How does a protein take hold of a surface where greasy side chains lie right beside charged and polar ones? Covering a hydrophobic group usually pays, but stripping water from a charge costs energy unless a partner takes its place. That was the problem posed by the helices and neighbouring strand of our target, a plasmid stabilization system protein. The binder was a nanobody.

Here is the target sequence: MTYNIEISEDAYKAFKKLQKKNKKQLEIINKKIKEIMENPNHYKPLRNDMKGIRRVHIDKSFVLTYKIDGNTIIIIDFDHHDKIYLINLILESFE

And here is the starting nanobody: DVQLVESGGGLVQPGGSLRLSCAASGFTFSKYSMGWFRQAPGKEREFIGAISYSNGTKFYAVSEKGRFTISRDNSKNTLYLQMNSLRPEDTAVYYCAANDDWLLFYGYNPYWGQGTLVTVSS

This is the structural model for those sequences.
């Protein structure tokens, strides 16, 4: 089964930094993306998430986010989970 | 030695199309992932997309969705980039890249071509 992968600018910049700072983590991300391509629906989106965003924990502290659009997997972001959850918490508090 | 030679660049009007080619030699083409980057004057080299050696998975920068198509022909050792709906901001030198690790195309030690200039101007 062949999926196209689209990579957001934010995710691309994060991966580029890992090339220099943590190549081992980049290899782990690579393996996870291959797993996602084999079973894109394995990681469920958040309950009631209108965007369909799915999260994969990398190591203990980092999160890769993606979504599925037809035969395309869109890699959205990679960052420390505290930063990702803090931004979501702030946005939800304004709703 | 590894050689990547881009061709097909030139002057094109906005809204036009170009197909770039990258002829590869000096390695087993079918075992390398291939990609396209570009660099406009005064800017960093920018990822456009790549195609995996293992299963032909295509990777695109989100900003180029729908306008650019990557393909490869292993029998001719050639990588292609079809560019449609060209805009003046697509003006850049376009570089072919080859790497034996598909994720590392995001700027990690690929072999590089010399580049081909694409100018999009009225």
């Amino acid at each position: 089964m062949t999926y196209n992968i689209e990579i957001s600018e934010d995710a691309y910049k994060a991966f580029k930094k890992l090339q220099k700072k943590n190549k081992k983590q980049l290899e782990i991300i690579n393996k996870k993306i291959k797993e996602i391509m084999e079973n894109p629906n394995h990681y469920k989106p958040l309950r009631n998430d209108m965007k369909g965003i799915r999260r994969v924990h990398i190591d203990k502290s980092f999160v890769l986010t993606y979504k599925i659009d037809g035969n395309t997997i869109i890699i959205i972001d990679f960052d420390h989970h505290d930063k990702i959850y803090l931004i979501n918490l702030i946005l939800e508090s304004f709703e | 030695d590894v050689q990547l030679v881009e061709s097909g660049g030139g002057l094109v009007q906005p809204g036009g199309s170009l197909r770039l080619s990258c002829a590869a030699s000096g390695f087993t083409f079918s075992k390398y992932s291939m990609g396209w980057f570009r660099q406009a004057p005064g800017k960093e080299r920018e990822f456009i997309g790549a195609i995996s050696y293992s299963n032909g998975t295509k990777f695109y920068a989100v900003s180029e969705k729908g306008r650019f198509t990557i393909s490869r022909d292993n029998s001719k050792n050639t990588l292609y980039l079809q560019m449609n709906s060209l805009r003046p901001e697509d003006t850049a030198v376009y570089y072919c890249a080859a790497n034996d690790d598909w994720l590392l195309f995001y700027g990690y030690n690929p072999y590089w071509g010399q580049g081909t200039l694409v100018t999009v101007s009225s």

The structures were predictions, and every change in binding came from a computer model's assessment of them, with nothing measured. I'll number each chain sequentially, without an antibody scheme. Every swap was in the nanobody, made on the best design so far, which I'll call the parent sequence.

We began with T57L, in the CDR2 loop, and computed binding went down. Leucine replaced a small, hydroxyl-bearing side chain with a larger, greasy one. Neither the starting nanobody nor this mutant could be placed reliably on the target, so I have no contact to blame.

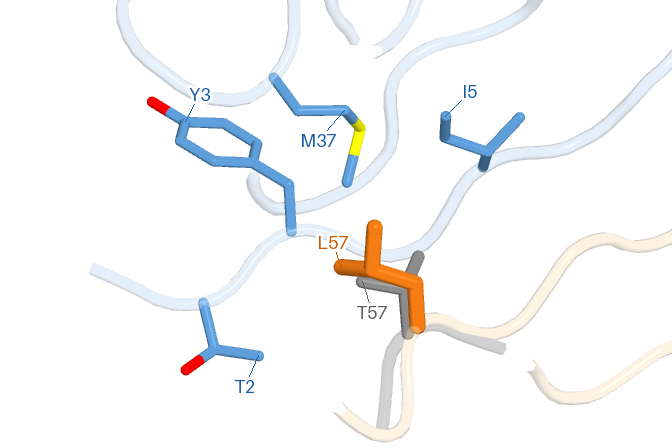
T57L near target T2, Y3, I5 and M37, with the old side chain in gray, the new one in orange and target residues in blue. Here and below, any dashes link polar atoms that lie close in one sampled model; the text follows the consensus of the predictions, so the two can differ.

Next came K58T in CDR2 with G107Y in CDR3, and the modelled interaction got weaker. One swap removed a positive charge, and the other put a bulky ring in place of glycine. With the docking still uncertain, their effects could not be separated.

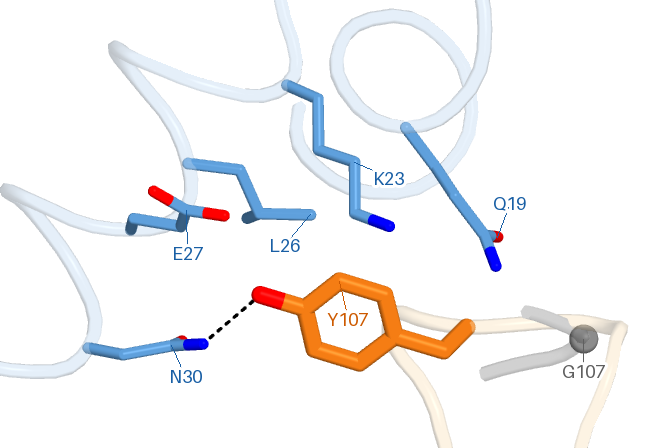
G107Y with target Q19, K23, L26, E27 and N30, the old binder laid onto the new pose.

K58Y with F59I was predicted to be tolerated. This effectively moved an aromatic ring one place back along CDR2, without producing a dependable binding mode. A tie left the parent sequence unchanged.

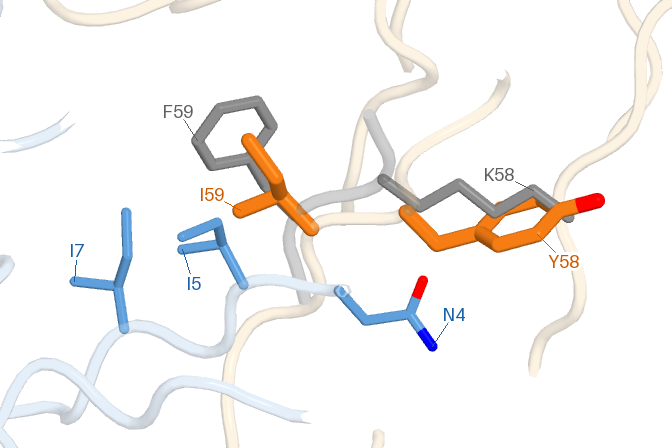
K58Y and F59I beside target N4, I5 and I7.

Pairing K58R with G107N left computed binding about level. Arginine preserved the positive charge, while asparagine added a small polar side chain. The placement remained unresolved, and neither swap was kept.

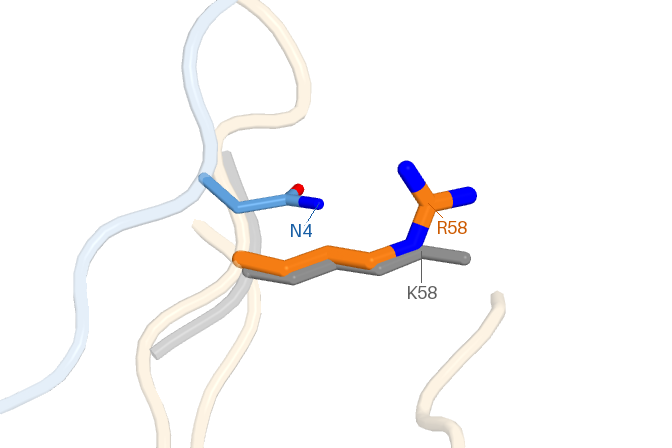
K58R beside target N4.

With N55T in CDR2 and D101S in CDR3, predicted binding hardly moved. The nanobody gave up an amide and a negative charge for hydroxyl groups, though there were no trustworthy contacts to interpret.

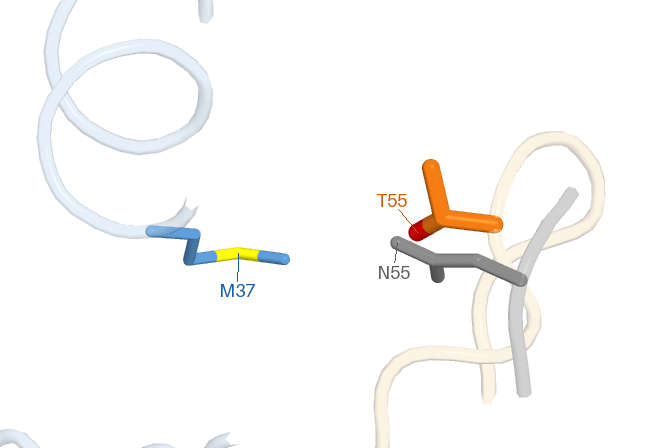
N55T near target M37.

K58T on its own was predicted to be damaging. So this swap could do harm without G107Y. Perhaps a short, branched side chain suited the position less well than lysine, arginine or tyrosine, but the uncertain geometry left that a guess.

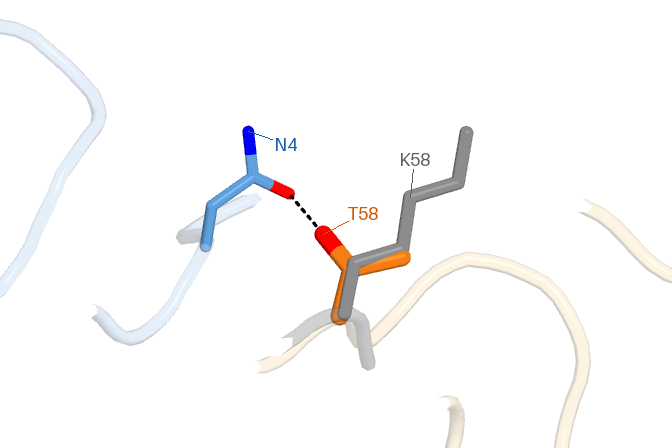
K58T beside target N4.

T57E with Y106L, in CDR3, was predicted to be tolerated. This mutant did settle into a definite position, with E57 against target M37 and L106 against target F15 and L26. Leucine seemed a natural match for those greasy helix residues, but the contacts brought no overall gain, and the parent sequence stayed.

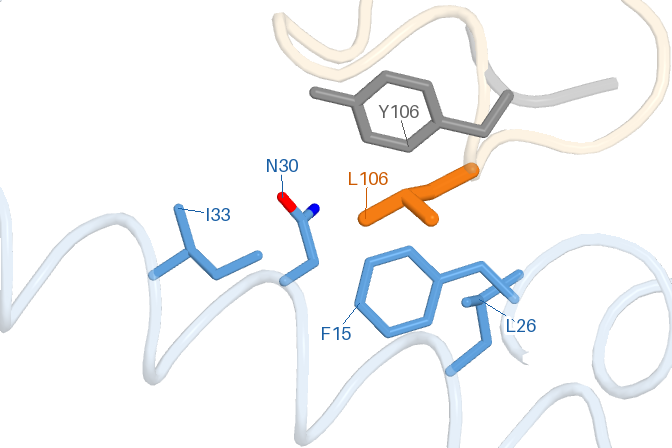
Y106L with target F15, L26, N30 and I33, the old binder laid onto the new pose.

After Y106Q and Y108T, the modelled interaction was about as strong as before. Two CDR3 rings gave way to smaller polar groups. Q106 rested on target Y12 and K16, while T108 only grazed target Q19. Apparently neither tyrosine was indispensable in this background.

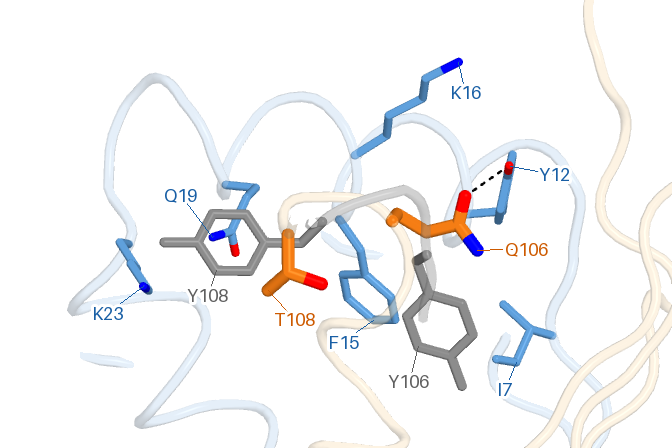
Y106Q and Y108T with target I7, Y12, F15, K16, Q19 and K23.

G107N alone left computed binding essentially unchanged. The new residue made a backbone hydrogen bond to target Q19. Such a bond needs no particular side chain, which may be why asparagine offered no advantage.

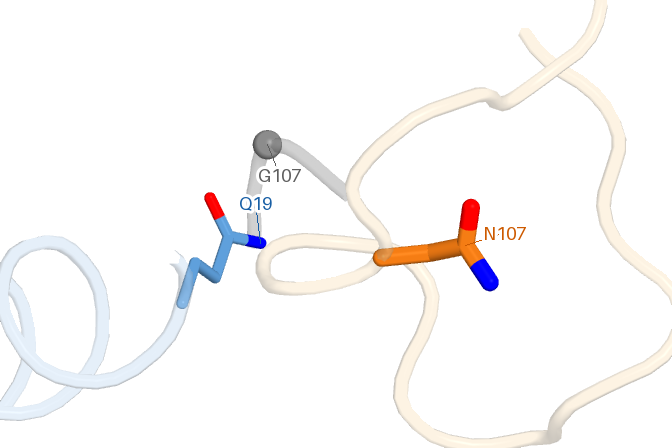
G107N with target Q19, the old binder laid onto the new pose.

For N55S with D101N, predicted binding was weaker. These were modest polar changes, much like the tolerated pair at the same positions. Both pairs removed the charge of D101, so charge alone did not account for the difference, and no reliable structure explained it.

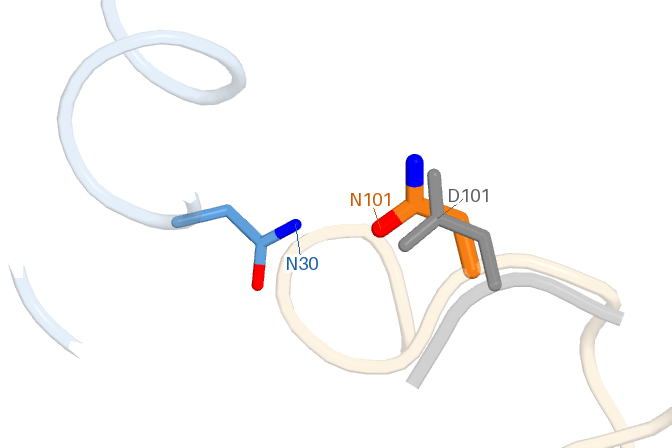
D101N near target N30.

G56R was predicted to diminish binding. Glycine allows turns that other residues find awkward, so arginine may have strained CDR2, although the docking was too uncertain to tell.

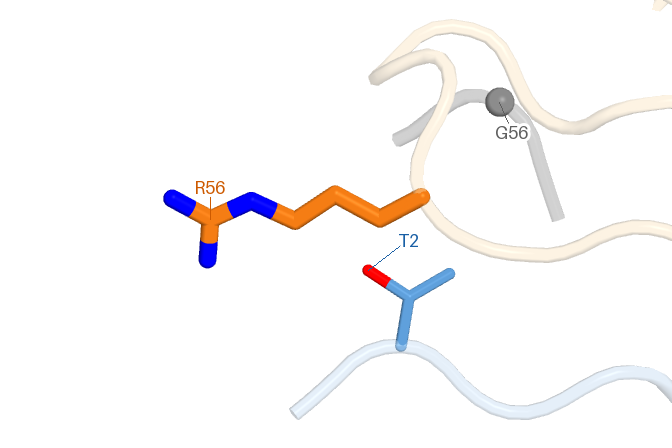
G56R near target T2.

With T57F, computed binding fell, again without a dependable placement. Both leucine and phenylalanine had now fared worse than threonine, suggesting that greasy bulk alone did not help here.

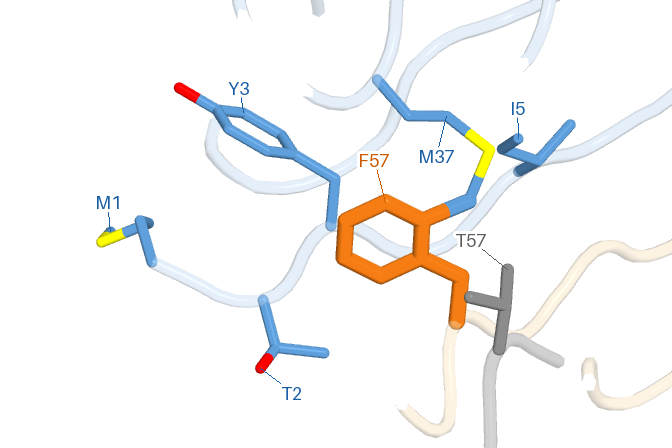
T57F near target M1, T2, Y3, I5 and M37.

W102T together with Y106E weakened the modelled interaction. CDR3 lost two large aromatic surfaces, which plausibly left it less to bury against the target. There were no firm contacts to confirm that, or to divide the blame.

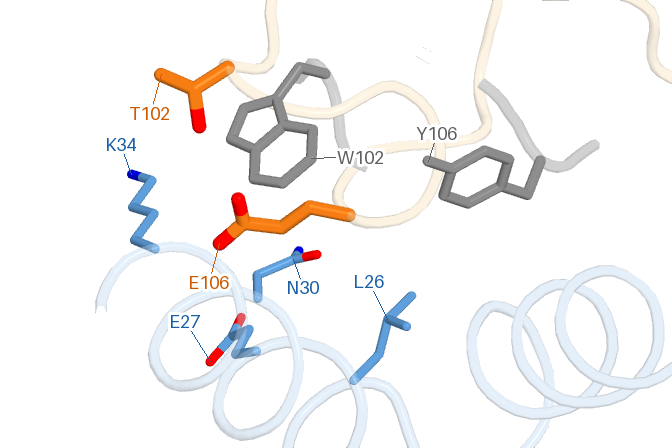
Y106E and W102T with target L26, E27, N30 and K34, the old binder laid onto the new pose.

The G56T and K58S mutant had weaker predicted binding. Its position on the target was unresolved, but it echoed two earlier losses, from replacing the glycine at 56 and from shortening the side chain at 58.

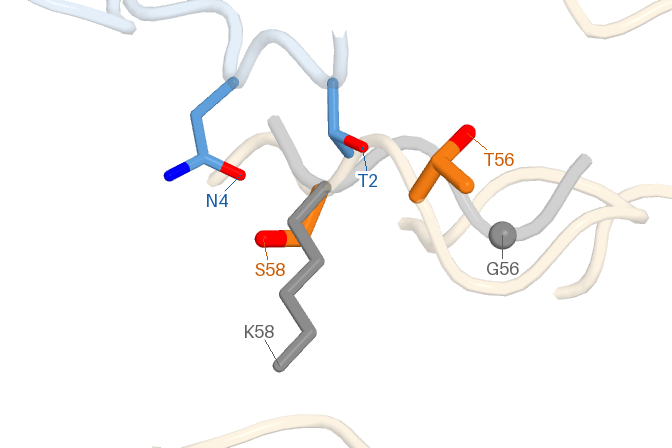
K58S and G56T near target T2 and N4.

Y108D was predicted to be advantageous. Where the starting design had no settled position, this mutant had one, with D108 just brushing target K20. The negative charge may have suited a stretch of target helix carrying K16, K20 and K23, though so faint a contact did not fully explain the gain. This became the parent sequence.

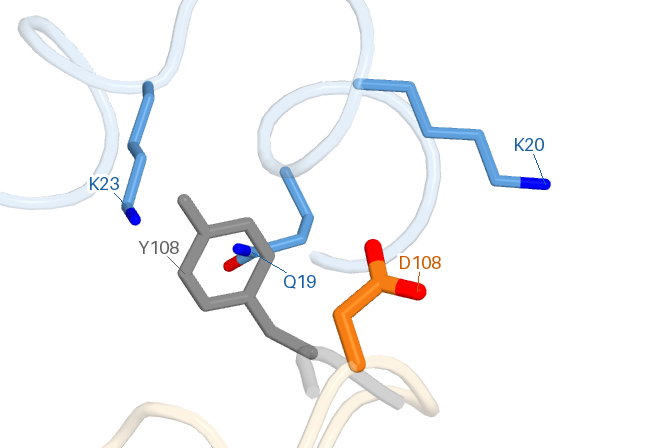
Y108D near target Q19, K20 and K23.

On that background, W102F with D108Q sent computed binding sharply down. In the parent sequence, W102 lay against target I33, K34 and M37, and D108 sat near target K20. The mutant could no longer be placed reliably. The smaller ring, the lost charge or both could have been responsible, and neither swap was kept.

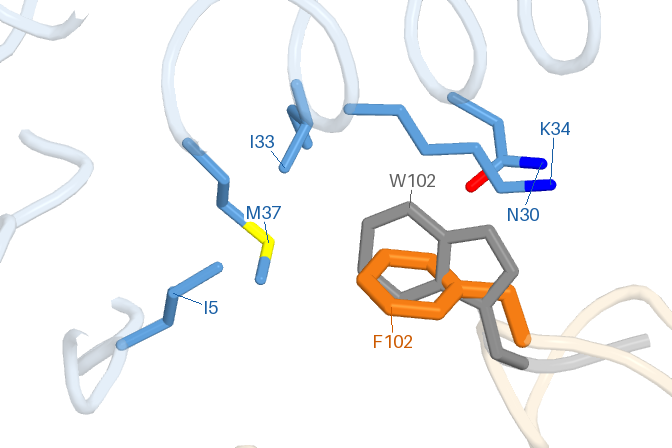
W102F with target I5, N30, I33, K34 and M37.

N55D with L103Y was predicted to boost binding. In CDR3, L103 had touched only target N30, whereas tyrosine spread across target L26, E27 and N30 and formed a hydrogen bond with E27. A ring tipped with a hydroxyl can serve greasy and polar neighbours at once. Position 55, meanwhile, went from skimming target M37 to no lasting contact. That made tyrosine the likelier contributor, but it was never tested alone. Both swaps joined Y108D in the parent sequence.

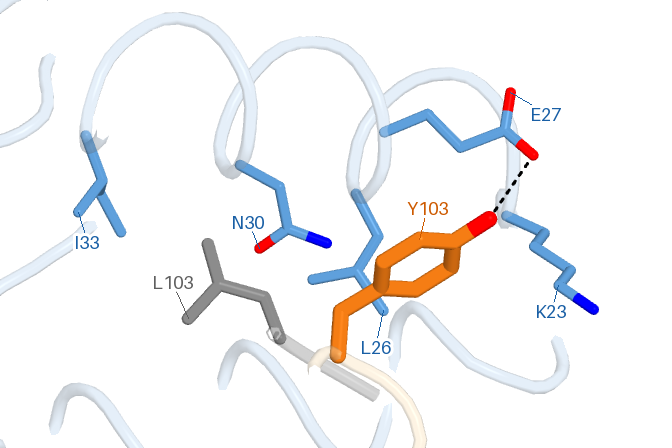
L103Y with target K23, L26, E27, N30 and I33.

Then came L104D with Y106L, and the modelled interaction got much stronger. L104 had leaned on the polar target residue Q19, while aspartate formed a salt bridge with target K23. At 106, leucine kept the tyrosine's contacts with target Y12, F15 and K16, and exchanged L26 for Q19. The pair plausibly gave a target charge a partner while keeping the aromatic patch covered. Y106L had also appeared in an earlier tie, and neither swap was isolated, so I can credit only the combination. Both were carried forward.

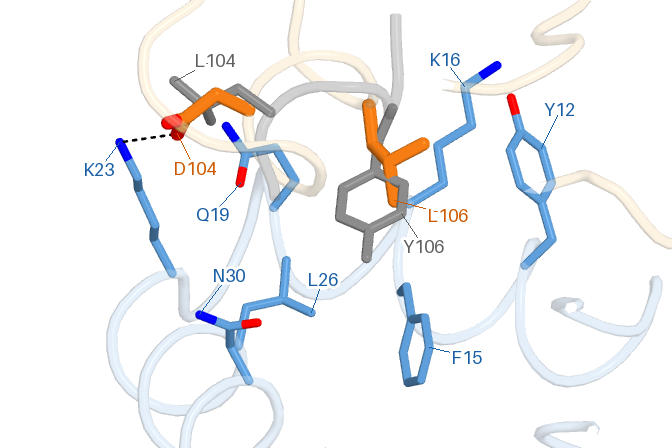
Y106L and L104D with target Y12, F15, K16, Q19, K23, L26 and N30.

K58R made no appreciable difference to predicted binding. Lysine had paired its backbone with that of target I5, and arginine kept this hydrogen bond while adding one to target N4. The extra bond may simply have replaced bonds to water. The parent sequence stood.

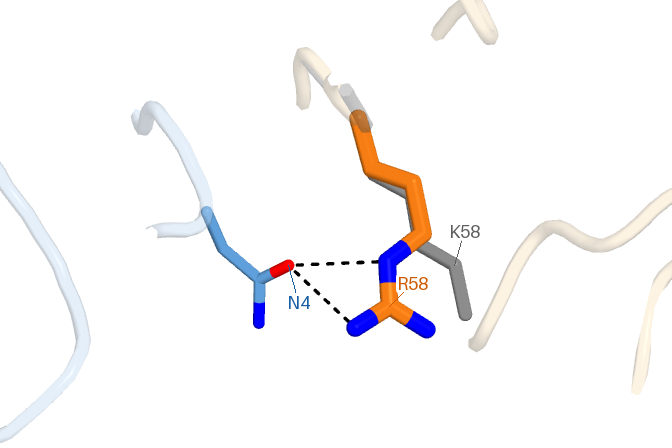
K58R beside target N4.

The best design therefore carried N55D, L103Y, L104D, Y106L and Y108D. Its predicted binding was far stronger than that of the starting nanobody, and its interface was modelled with confidence.

Here is its sequence: DVQLVESGGGLVQPGGSLRLSCAASGFTFSKYSMGWFRQAPGKEREFIGAISYSDGTKFYAVSEKGRFTISRDNSKNTLYLQMNSLRPEDTAVYYCAANDDWYDFLGDNPYWGQGTLVTVSS

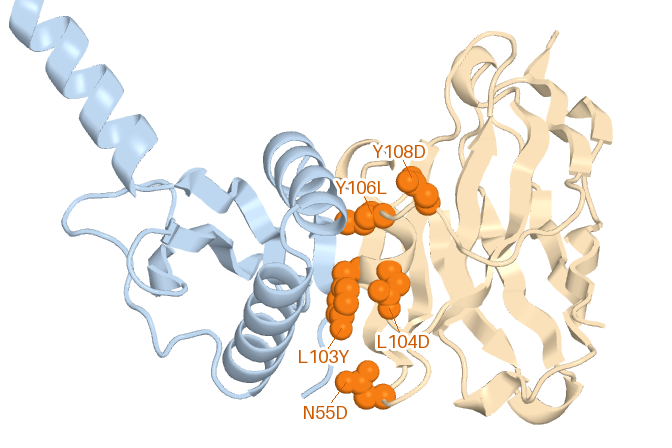
The whole final complex, with the target in pale blue, the binder in pale orange and the side chains that differ from the start as orange spheres.

So what did this target want from a binder? The predictions favored a grip in two parts. Along the target's strand, the nanobody paired backbone to backbone: K58 with target I5, framework Y60 with target I5 and I7, and framework V62 with target I7. Around these bonds, nanobody F59 covered target I5, T57 met target M37, and framework F47 lay on target Y12.

On the helices, the predictions favored a CDR3 as chemically mixed as the surface beneath it. That meant a large aromatic at 102, where tryptophan ended up against target I7 and F15 with a hydrogen bond to N30, and a tyrosine at 103 lying across target K23, L26, E27 and N30. It also meant an acid at 104 to pair with target K23, a leucine at 106 over target Y12 and F15, and another acid at 108, at the fringe of the site. Of the retained swaps, only Y108D showed its benefit alone.

The predictions argued against replacing G56, adding greasy bulk at 57 or putting a short hydroxyl side chain at 58, at least in the starting background, and both mutants that shrank W102 lost ground, each alongside another swap. What they favored was to pair with the strand, cover the hydrophobic patches and offer negative charge to the lysines beside them.